Client: The target is a bacterial HipA N-terminal subdomain 1 domain-containing protein, possibly just one domain of it.

Target sequence: MKQAGIFVNDVFCGILTEDEEGFHFAYDKSYLERKDAAPVSPTMPLTQRQYDKEMMFPVFDGLIPEGWLLDIASSSWKINPRDRMSLLMACCKDCIGNISVKPMSHE

Starting nanobody sequence: EVQLVESGGGVVQPGGSLRLSCVASRISVRKNMMAWYRQTPGNQRDWLATIDVEADTTYADSVKGRFTVSRDNAKNTVYLQMNSLRPEDTALYYCRDLTLDYWGQGTLVTVSS

Folding the sequences together gives this model.
């Protein structure tokens, strides 16, 4: 099980989890109480707290570099390019746009 | 079970500094994402700073350059160094384990002359 903290506009927004059943995203309750809270994606509105998919959510997957940039990143960091969760945590620590991704625990 | 105990709050003049401590029990601060929040009366708790498991830090714009989060793994403690304090920094300050979703009780910081 891997978990990443998702930050929107530098504010902690929620937790992305990968487990045996796929990928899960849950908005933080404190975040949902903000009057200025923005959804992580228009397809993941704040009216639903938890989302589940078999594959990585498009909004997060789209942050990972593609093509030859992915090849360089995966070979430099020795991360399997099919391991989207590990790539996300390695590639997206600095915000590009309004989303950044931080590891929640080592194990 | 898990306890987070904040300390180091007090009264300080504008422009002054304080260092808050958050001592954890039954969890390791090295293994979890830890954060600081603050709350003023009538308002929600505002996120201030996070330190992740790789010791990388992130700050809210309102405190960037003035506040520094750090940790001491041997003492199982997270710190918030607050410099150049302003009256608007007056608040109850909370430590939070984001990974396990535990909150401390808070420590009060008052910035006034």
């Amino acid at each position: 099980m891997k978990q990443a903290g998702i930050f929107v506009n530098d504010v902690f927004c929620g937790i992305l989890t990968e487990d045996e059943e796929g990928f899960h995203f849950a908005y933080d309750k404190s975040y949902l109480e903000r009057k200025d809270a923005a959804p992580v994606s228009p397809t993941m509105p704040l009216t639903q707290r938890q989302y589940d998919k078999e594959m990585m959510f498009p909004v997060f997957d789209g942050l990972i570099p593609e093509g030859w940039l992915l090849d360089i990143a995966s070979s430099s960091w020795k991360i399997n390019p099919r391991d989207r969760m590990s790539l996300l945590m390695a590639c997206c620590k600095d915000c590009i746009g309004n989303i950044s991704v931080k590891p929640m625990s080592h194990e | 079970e898990v306890q987070l105990v904040e300390s180091g709050g007090g009264v300080v003049q504008p422009g002054g500094s304080l260092r808050l401590s958050c001592v954890a029990s039954r969890i390791s601060v090295r293994k979890n994402m830890m954060a600081w929040y603050r709350q003023t009366p009538g308002n929600q708790r505002d996120w201030l700073a996070t330190i992740d498991v790789e010791a990388d830090t992130t700050y809210a714009d309102s405190v960037k350059g003035r506040f520094t989060v750090s940790r001491d793994n041997a003492k199982n403690t997270v710190y918030l160094q607050m410099n150049s304090l302003r009256p608007e920094d007056t608040a109850l300050y909370y430590c939070r384990d984001l990974t396990l979703d535990y909150w401390g009780q808070g420590t009060l910081v008052t910035v006034s002359s």

Consultant: Every structure and binding effect here is computed from modelled interfaces, and none is measured.

Client: The first mutant is E54Y, numbering sequentially along each chain. The binder's Glu54, in CDR2, forms a salt bridge with the target's Lys93 and rests against Pro103. Is there any binding benefit from E54Y?

Consultant: Yes, a predicted benefit, and this mutant becomes the current lead. Tyr54 gives up the salt bridge but packs against the target's Lys93, Pro103 and His106. Elsewhere, the binder's Tyr37 gains a hydrogen bond to the target's Asp28, and its Trp47 gains a backbone hydrogen bond to Ser30. A broad aromatic face probably suits the proline and histidine rings better than a carboxylate does.

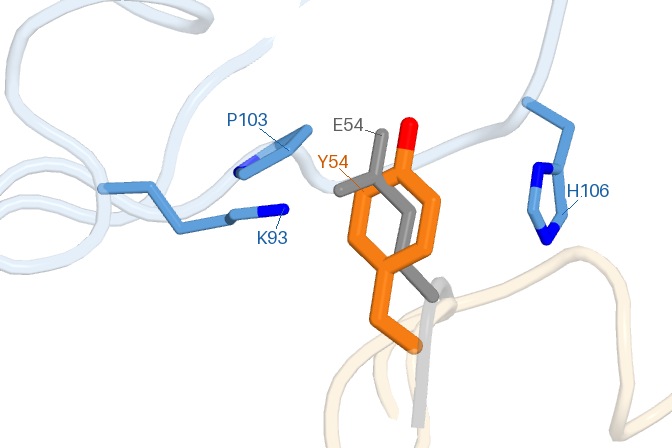
E54Y beside the target's Lys93, Pro103 and His106, with the old side chain in gray, the new one in orange and target residues in blue. These views use one predicted model apiece and draw its polar contacts as dashes; the text goes by what most predictions agree on, which may be fewer bonds.

Client: The binder's Asp52, also in CDR2, only grazes the target's Lys102 and Pro103. Tell me if D52N compromises binding.

Consultant: It doesn't; it is predicted to strengthen it, so D52N joins E54Y in the current lead. Asn52 hydrogen-bonds to the backbone of the target's Pro103. The likely reason is that an amide can donate a hydrogen bond to a backbone carbonyl, which a charged aspartate cannot. The gain comes despite the loss of backbone hydrogen bonds from the binder's Met33 and Val53 to the target's Met104 and His106, respectively.

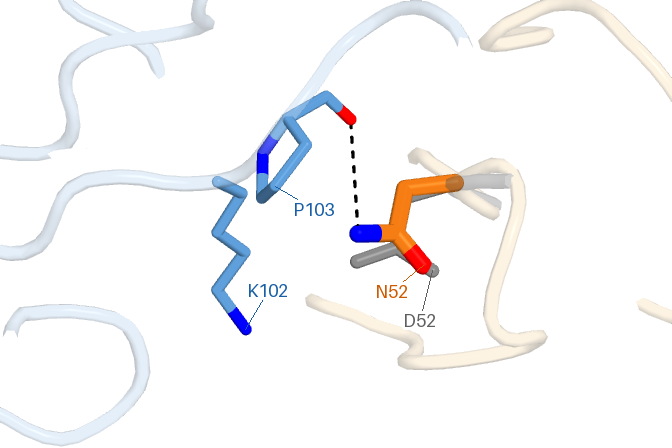
D52N with the target's Lys102 and Pro103.

Client: Thr50, in the binder's CDR2, lies against the target's Phe7. Which direction does affinity move with T50Q?

Consultant: Sharply downward, in the prediction, and the current lead keeps Thr50. The mutant has no reliable modelled position on the target, so there are no new contacts to interpret. One possibility is that the space beside Phe7 fits a compact threonine but not a longer, polar glutamine.

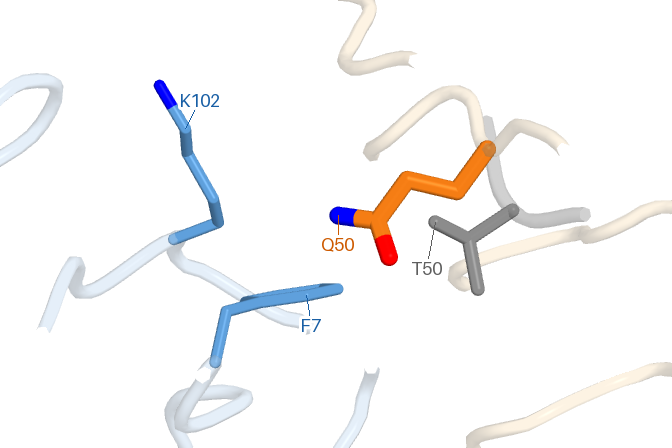
T50Q with the target's Phe7 and Lys102.

Client: In CDR3, the binder's Thr99 hydrogen-bonds to the backbone of the target's Met104. If T99I were made, would binding suffer?

Consultant: Yes, predicted binding would suffer badly, so the replacement is dropped. No convincing complex emerges. Isoleucine has no polar side-chain group, so it presumably covers that stretch of target backbone without offering it a hydrogen-bond partner.

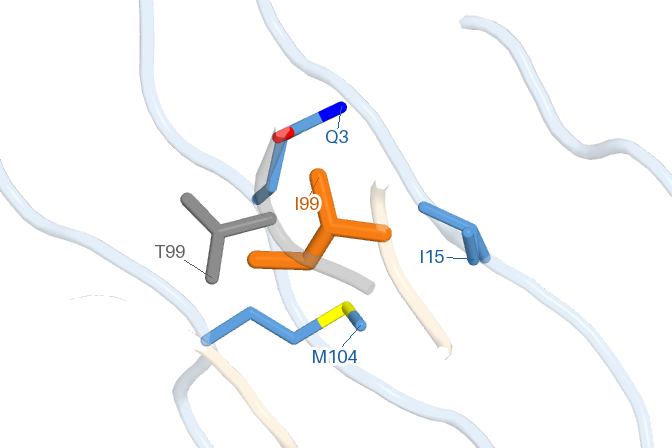
T99I with the target's Gln3, Ile15 and Met104.

Client: The binder's Thr57, in CDR2, makes no consistent contact with the target. In short, what is the expected effect of T57N?

Consultant: It is expected to diminish binding greatly, and Thr57 stays. Asn57 makes no consistent contact either, but the interface shifts around it. The binder's Trp47 now touches the target's Asp10, and its Asp56 packs against Lys102 and forms a salt bridge with it. Meanwhile, the binder's Tyr37 and Thr99 lose their hydrogen bonds to the target's Asp28 and Met104. The effect seems indirect, perhaps through the shape of CDR2, as no contact at position 57 explains it.

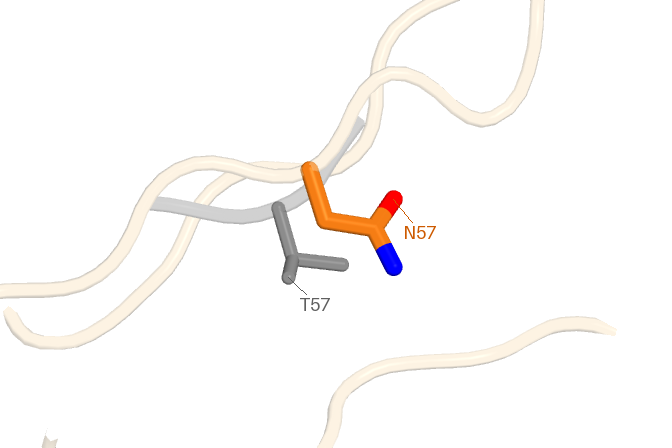
T57N, with no target residue near enough to be drawn.

Client: Back to the binder's Thr99 and its hydrogen bond to the target's Met104 backbone. Is there any binding benefit from T99V?

Consultant: None. It's a large predicted liability and is not kept. Val99 packs against Met104 without the hydrogen bond. The binder's Tyr37 also loses its bond to the target's Asp28, while Trp47 picks up contact with Asp10. Valine is nearly threonine's shape, with a methyl in place of the hydroxyl, so this result and the isoleucine one both point to a need for a polar group.

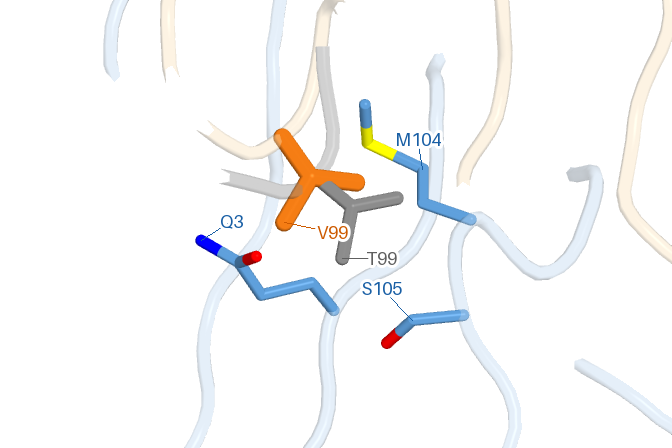
T99V with the target's Gln3, Met104 and Ser105.

Client: In the current lead, the binder's Asp56 in CDR2 has no stable contact with the target. Tell me if D56E compromises binding.

Consultant: Yes, modelled binding is plainly compromised, so Asp56 remains. Glu56 merely brushes the target's Lys93 and Lys102. A longer acid near lysines might look attractive, but no salt bridge forms. The extra flexibility may carry a cost, though such faint contacts don't really explain the decline.

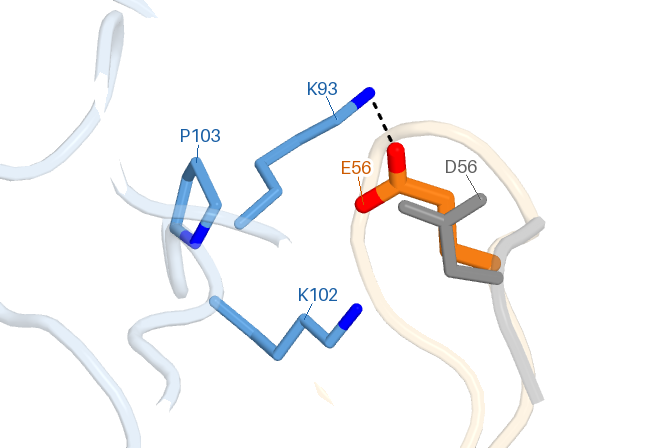
D56E with the target's Lys93, Lys102 and Pro103.

Client: Leu98, in the binder's CDR3, sits against the target's Phe12. Which way does affinity move with L98T?

Consultant: Steeply downward, as computed, and Leu98 is retained. Thr98 still touches Phe12, but the neighbouring binder residue, Thr99, loses its hydrogen bond to the target's Met104 backbone. Leucine's larger hydrophobic side chain probably covers the aromatic ring better, and it may also hold the loop where that bond can form.

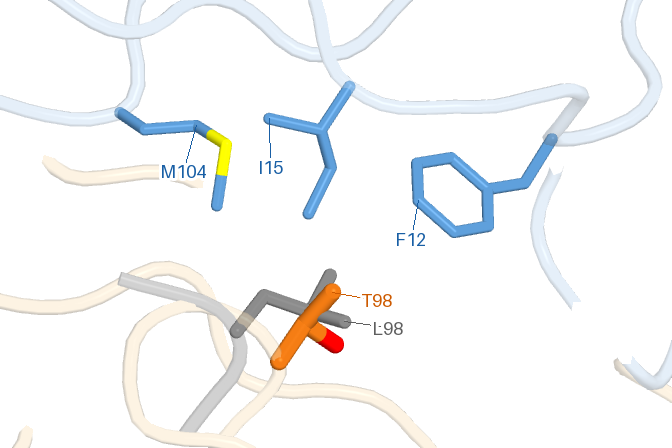
L98T with the target's Phe12, Ile15 and Met104.

Client: The binder's Thr99 still supplies that hydrogen bond to the target's Met104 in the current lead. If T99N were made, would binding suffer?

Consultant: No, predicted binding would actually improve, and the current lead becomes E54Y+D52N+T99N. Asn99 keeps the hydrogen bond to the Met104 backbone and also packs against that residue. The binder's Arg30 gains a backbone hydrogen bond to the target's His106, and its Tyr54 gains a bond to the backbone of Glu107. Asparagine appears to supply the polar group that valine and isoleucine lack, perhaps with a better reach than threonine.

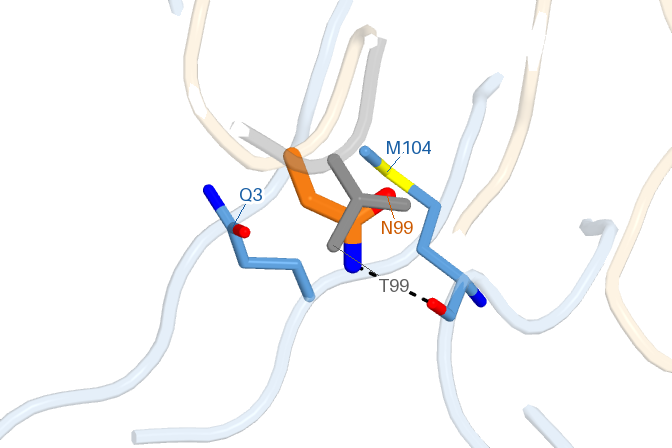
T99N with the target's Gln3 and Met104.

Client: Met33, in the binder's CDR1, nestles against the target's Lys102 and Met104. Briefly, what should I expect from M33I?

Consultant: Expect much weaker binding; Met33 stays. The mutant does not settle into a dependable arrangement with the target. Isoleucine is hydrophobic too, but it is shorter and branches next to the backbone, so it may be unable to follow methionine's path along those target residues.

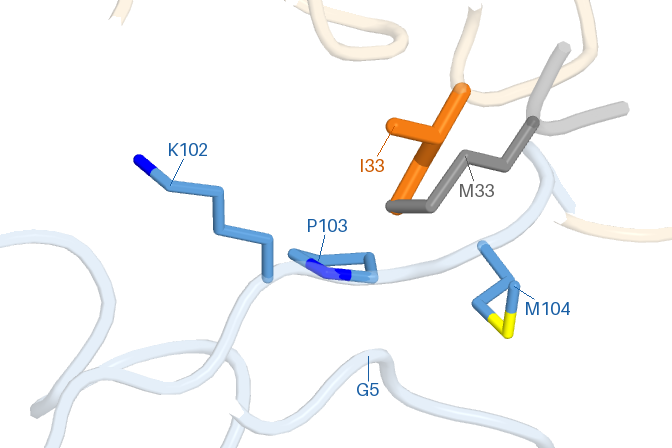
M33I with the target's Gly5, Lys102, Pro103 and Met104.

Client: The binder's Tyr59, at the end of CDR2, makes only glancing contact with the target's Asp10. Is there any binding benefit from Y59S?

Consultant: No benefit and no real harm are predicted, so the current lead is unchanged. Ser59 has the same marginal contact with Asp10. Since removing a whole aromatic ring matters so little, this side chain probably contributes little to the interface.

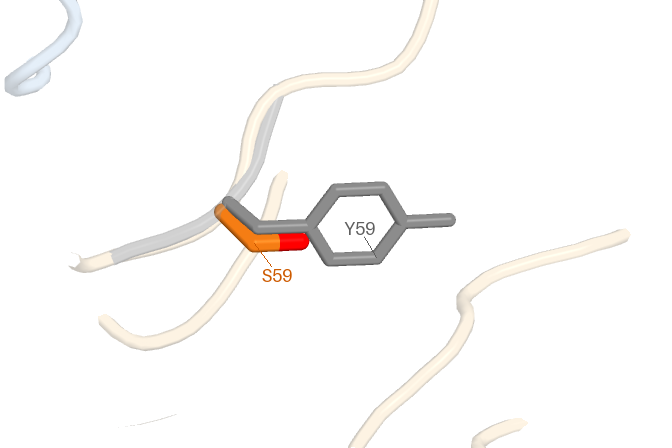
Y59S, with no target residue within drawing range.

Client: Return to the binder's Met33, which lies along the target's Lys102 and Met104. Tell me if M33F compromises binding.

Consultant: Yes, severely in the prediction, and it is set aside. Phe33 keeps those contacts and adds the target's Phe7. However, the binder's Arg30 loses its backbone hydrogen bond to the target's His106. The binder's Tyr37 also loses its packing against the target's Ser30, and Trp47 loses its backbone bond to that serine. The rigid ring seems to find room by disturbing the fit elsewhere, so added local contact can be a poor trade.

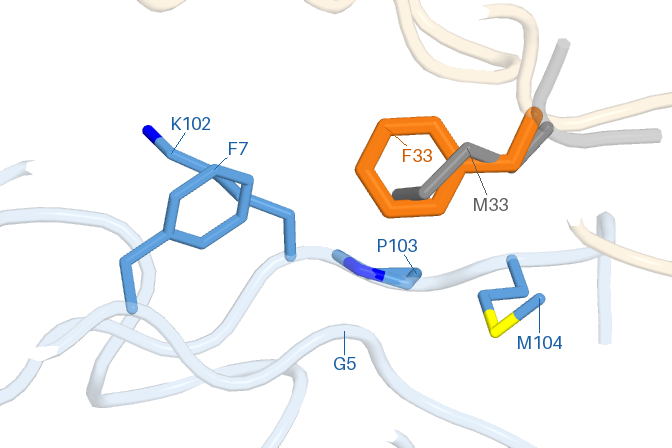
M33F with the target's Gly5, Phe7, Lys102, Pro103 and Met104.

Client: With M33L, leucine takes over the binder methionine's place against the target's Lys102 and Met104. Which direction does affinity move?

Consultant: Far downward, by prediction, so the current lead keeps methionine. No trustworthy binding geometry appears. Leucine is usually a conservative substitute, which suggests that hydrophobicity and similar volume are not enough here. Its forked end may fit poorly where a slender chain lies comfortably.

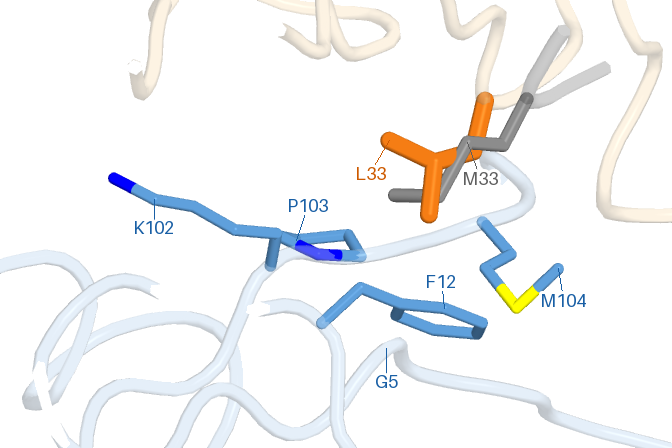
M33L with the target's Gly5, Phe12, Lys102, Pro103 and Met104.

Client: The binder's Asn52 hydrogen-bonds to the backbone of the target's Pro103. If N52Y were made, would binding suffer?

Consultant: No, it is predicted to hold about steady, and with no clear gain Asn52 stays. Tyr52 trades the hydrogen bond for packing against the target's Phe7 and Lys102. The binder's Met33 and Leu98 gain contact with Phe7, and its Trp47 with Asp10. In exchange, Met33 leaves the target's Lys102, and the binder's Tyr37 loses its bond to Asp28 and its packing against Ser30. The gains and losses apparently cancel. Both neutral residues fare better here than the original aspartate, so shedding the charge may be part of the benefit.

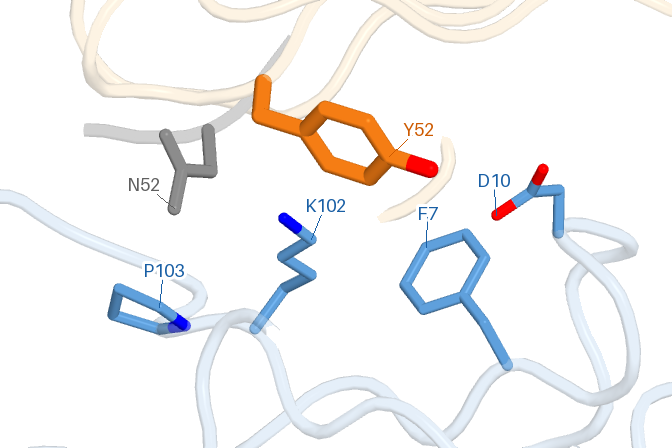
N52Y with the target's Phe7, Asp10, Lys102 and Pro103.

Client: M33K also alters the binder methionine that contacts the target's Lys102 and Met104. I need a short answer: what is its expected effect?

Consultant: It is expected to diminish binding heavily and is not adopted. The mutant's placement on the target is too uncertain to give contacts. Lysine is long and unbranched like methionine, but it would likely bring a positive charge into a largely nonpolar spot, close to the target's own Lys102.

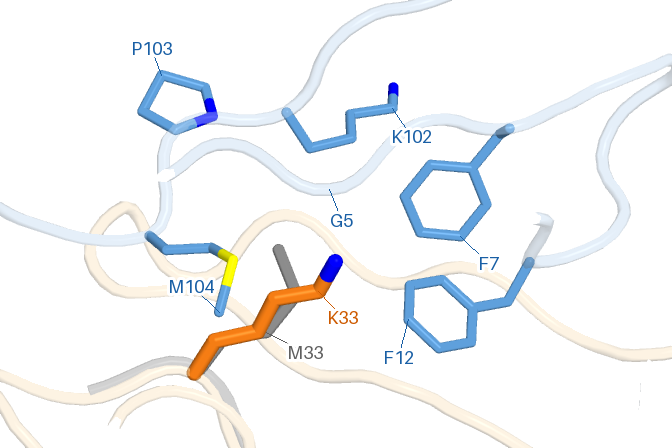
M33K laid onto the earlier design's pose, with the target's Phe7, Phe12, Lys102 and Met104 among the residues drawn.

Client: And with tryptophan in place of the binder's Met33, next to the target's Lys102 and Met104, is there any binding benefit from M33W?

Consultant: None. It's a major predicted liability, and Met33 remains. Again no credible complex forms. The indole is probably too bulky and rigid, in keeping with the phenylalanine result.

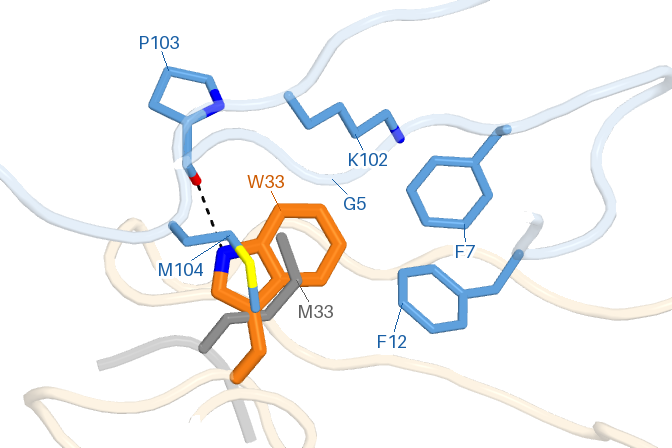
M33W with the target's Gly5, Phe7, Phe12, Lys102, Pro103 and Met104.

Client: Which design is best overall?

Consultant: E54Y+D52N+T99N. Its predicted binding is far better than that of the starting nanobody, and its interface is modelled with confidence.

Final sequence: EVQLVESGGGVVQPGGSLRLSCVASRISVRKNMMAWYRQTPGNQRDWLATINVYADTTYADSVKGRFTVSRDNAKNTVYLQMNSLRPEDTALYYCRDLNLDYWGQGTLVTVSS

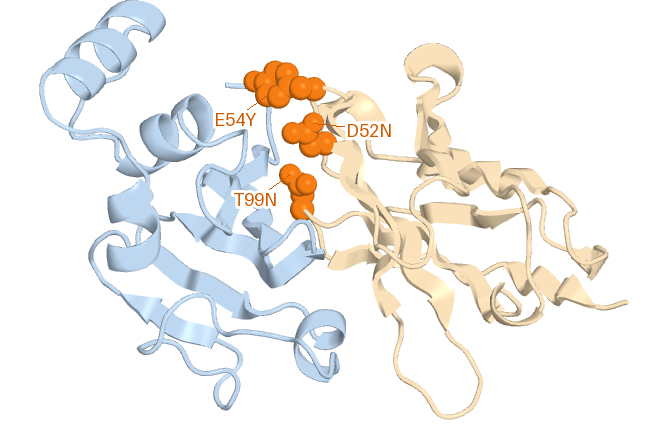
The whole final complex, with the target in pale blue, the binder in pale orange and the side chains that differ from the start as orange spheres.

Client: So what does this target want from a binder?

Consultant: The predictions favor close engagement of the target's Lys102 to Glu107 stretch, much of it through backbone hydrogen bonds. On the binder, that means an aromatic tyrosine at 54 against the target's Pro103 and His106, and a small polar residue at 99, preferably asparagine, for the Met104 backbone. Binder position 52 does well with a neutral residue, either asparagine for hydrogen bonding or tyrosine for packing. Position 33 favors the slender, flexible, uncharged methionine over every alternative tried.

The target's Phe7 and Phe12 are best served, among the variants tried, by the binder's compact Thr50 and hydrophobic Leu98. In the final model, the binder's Asp56 forms a salt bridge with the target's Lys102, its Tyr37 and Arg96 engage Asp28, and its Trp47 lies against Phe7, Val11 and Phe12. Those last three binder positions were never varied, so their importance is untested.

On the binder, the predictions argue against branched, aromatic or charged residues at 33, purely hydrophobic ones at 99, glutamine at 50, threonine at 98 and glutamate at 56. Tyr59 can shrink to serine with little predicted effect, but Thr57 is best left alone even though it makes no consistent contact with the target.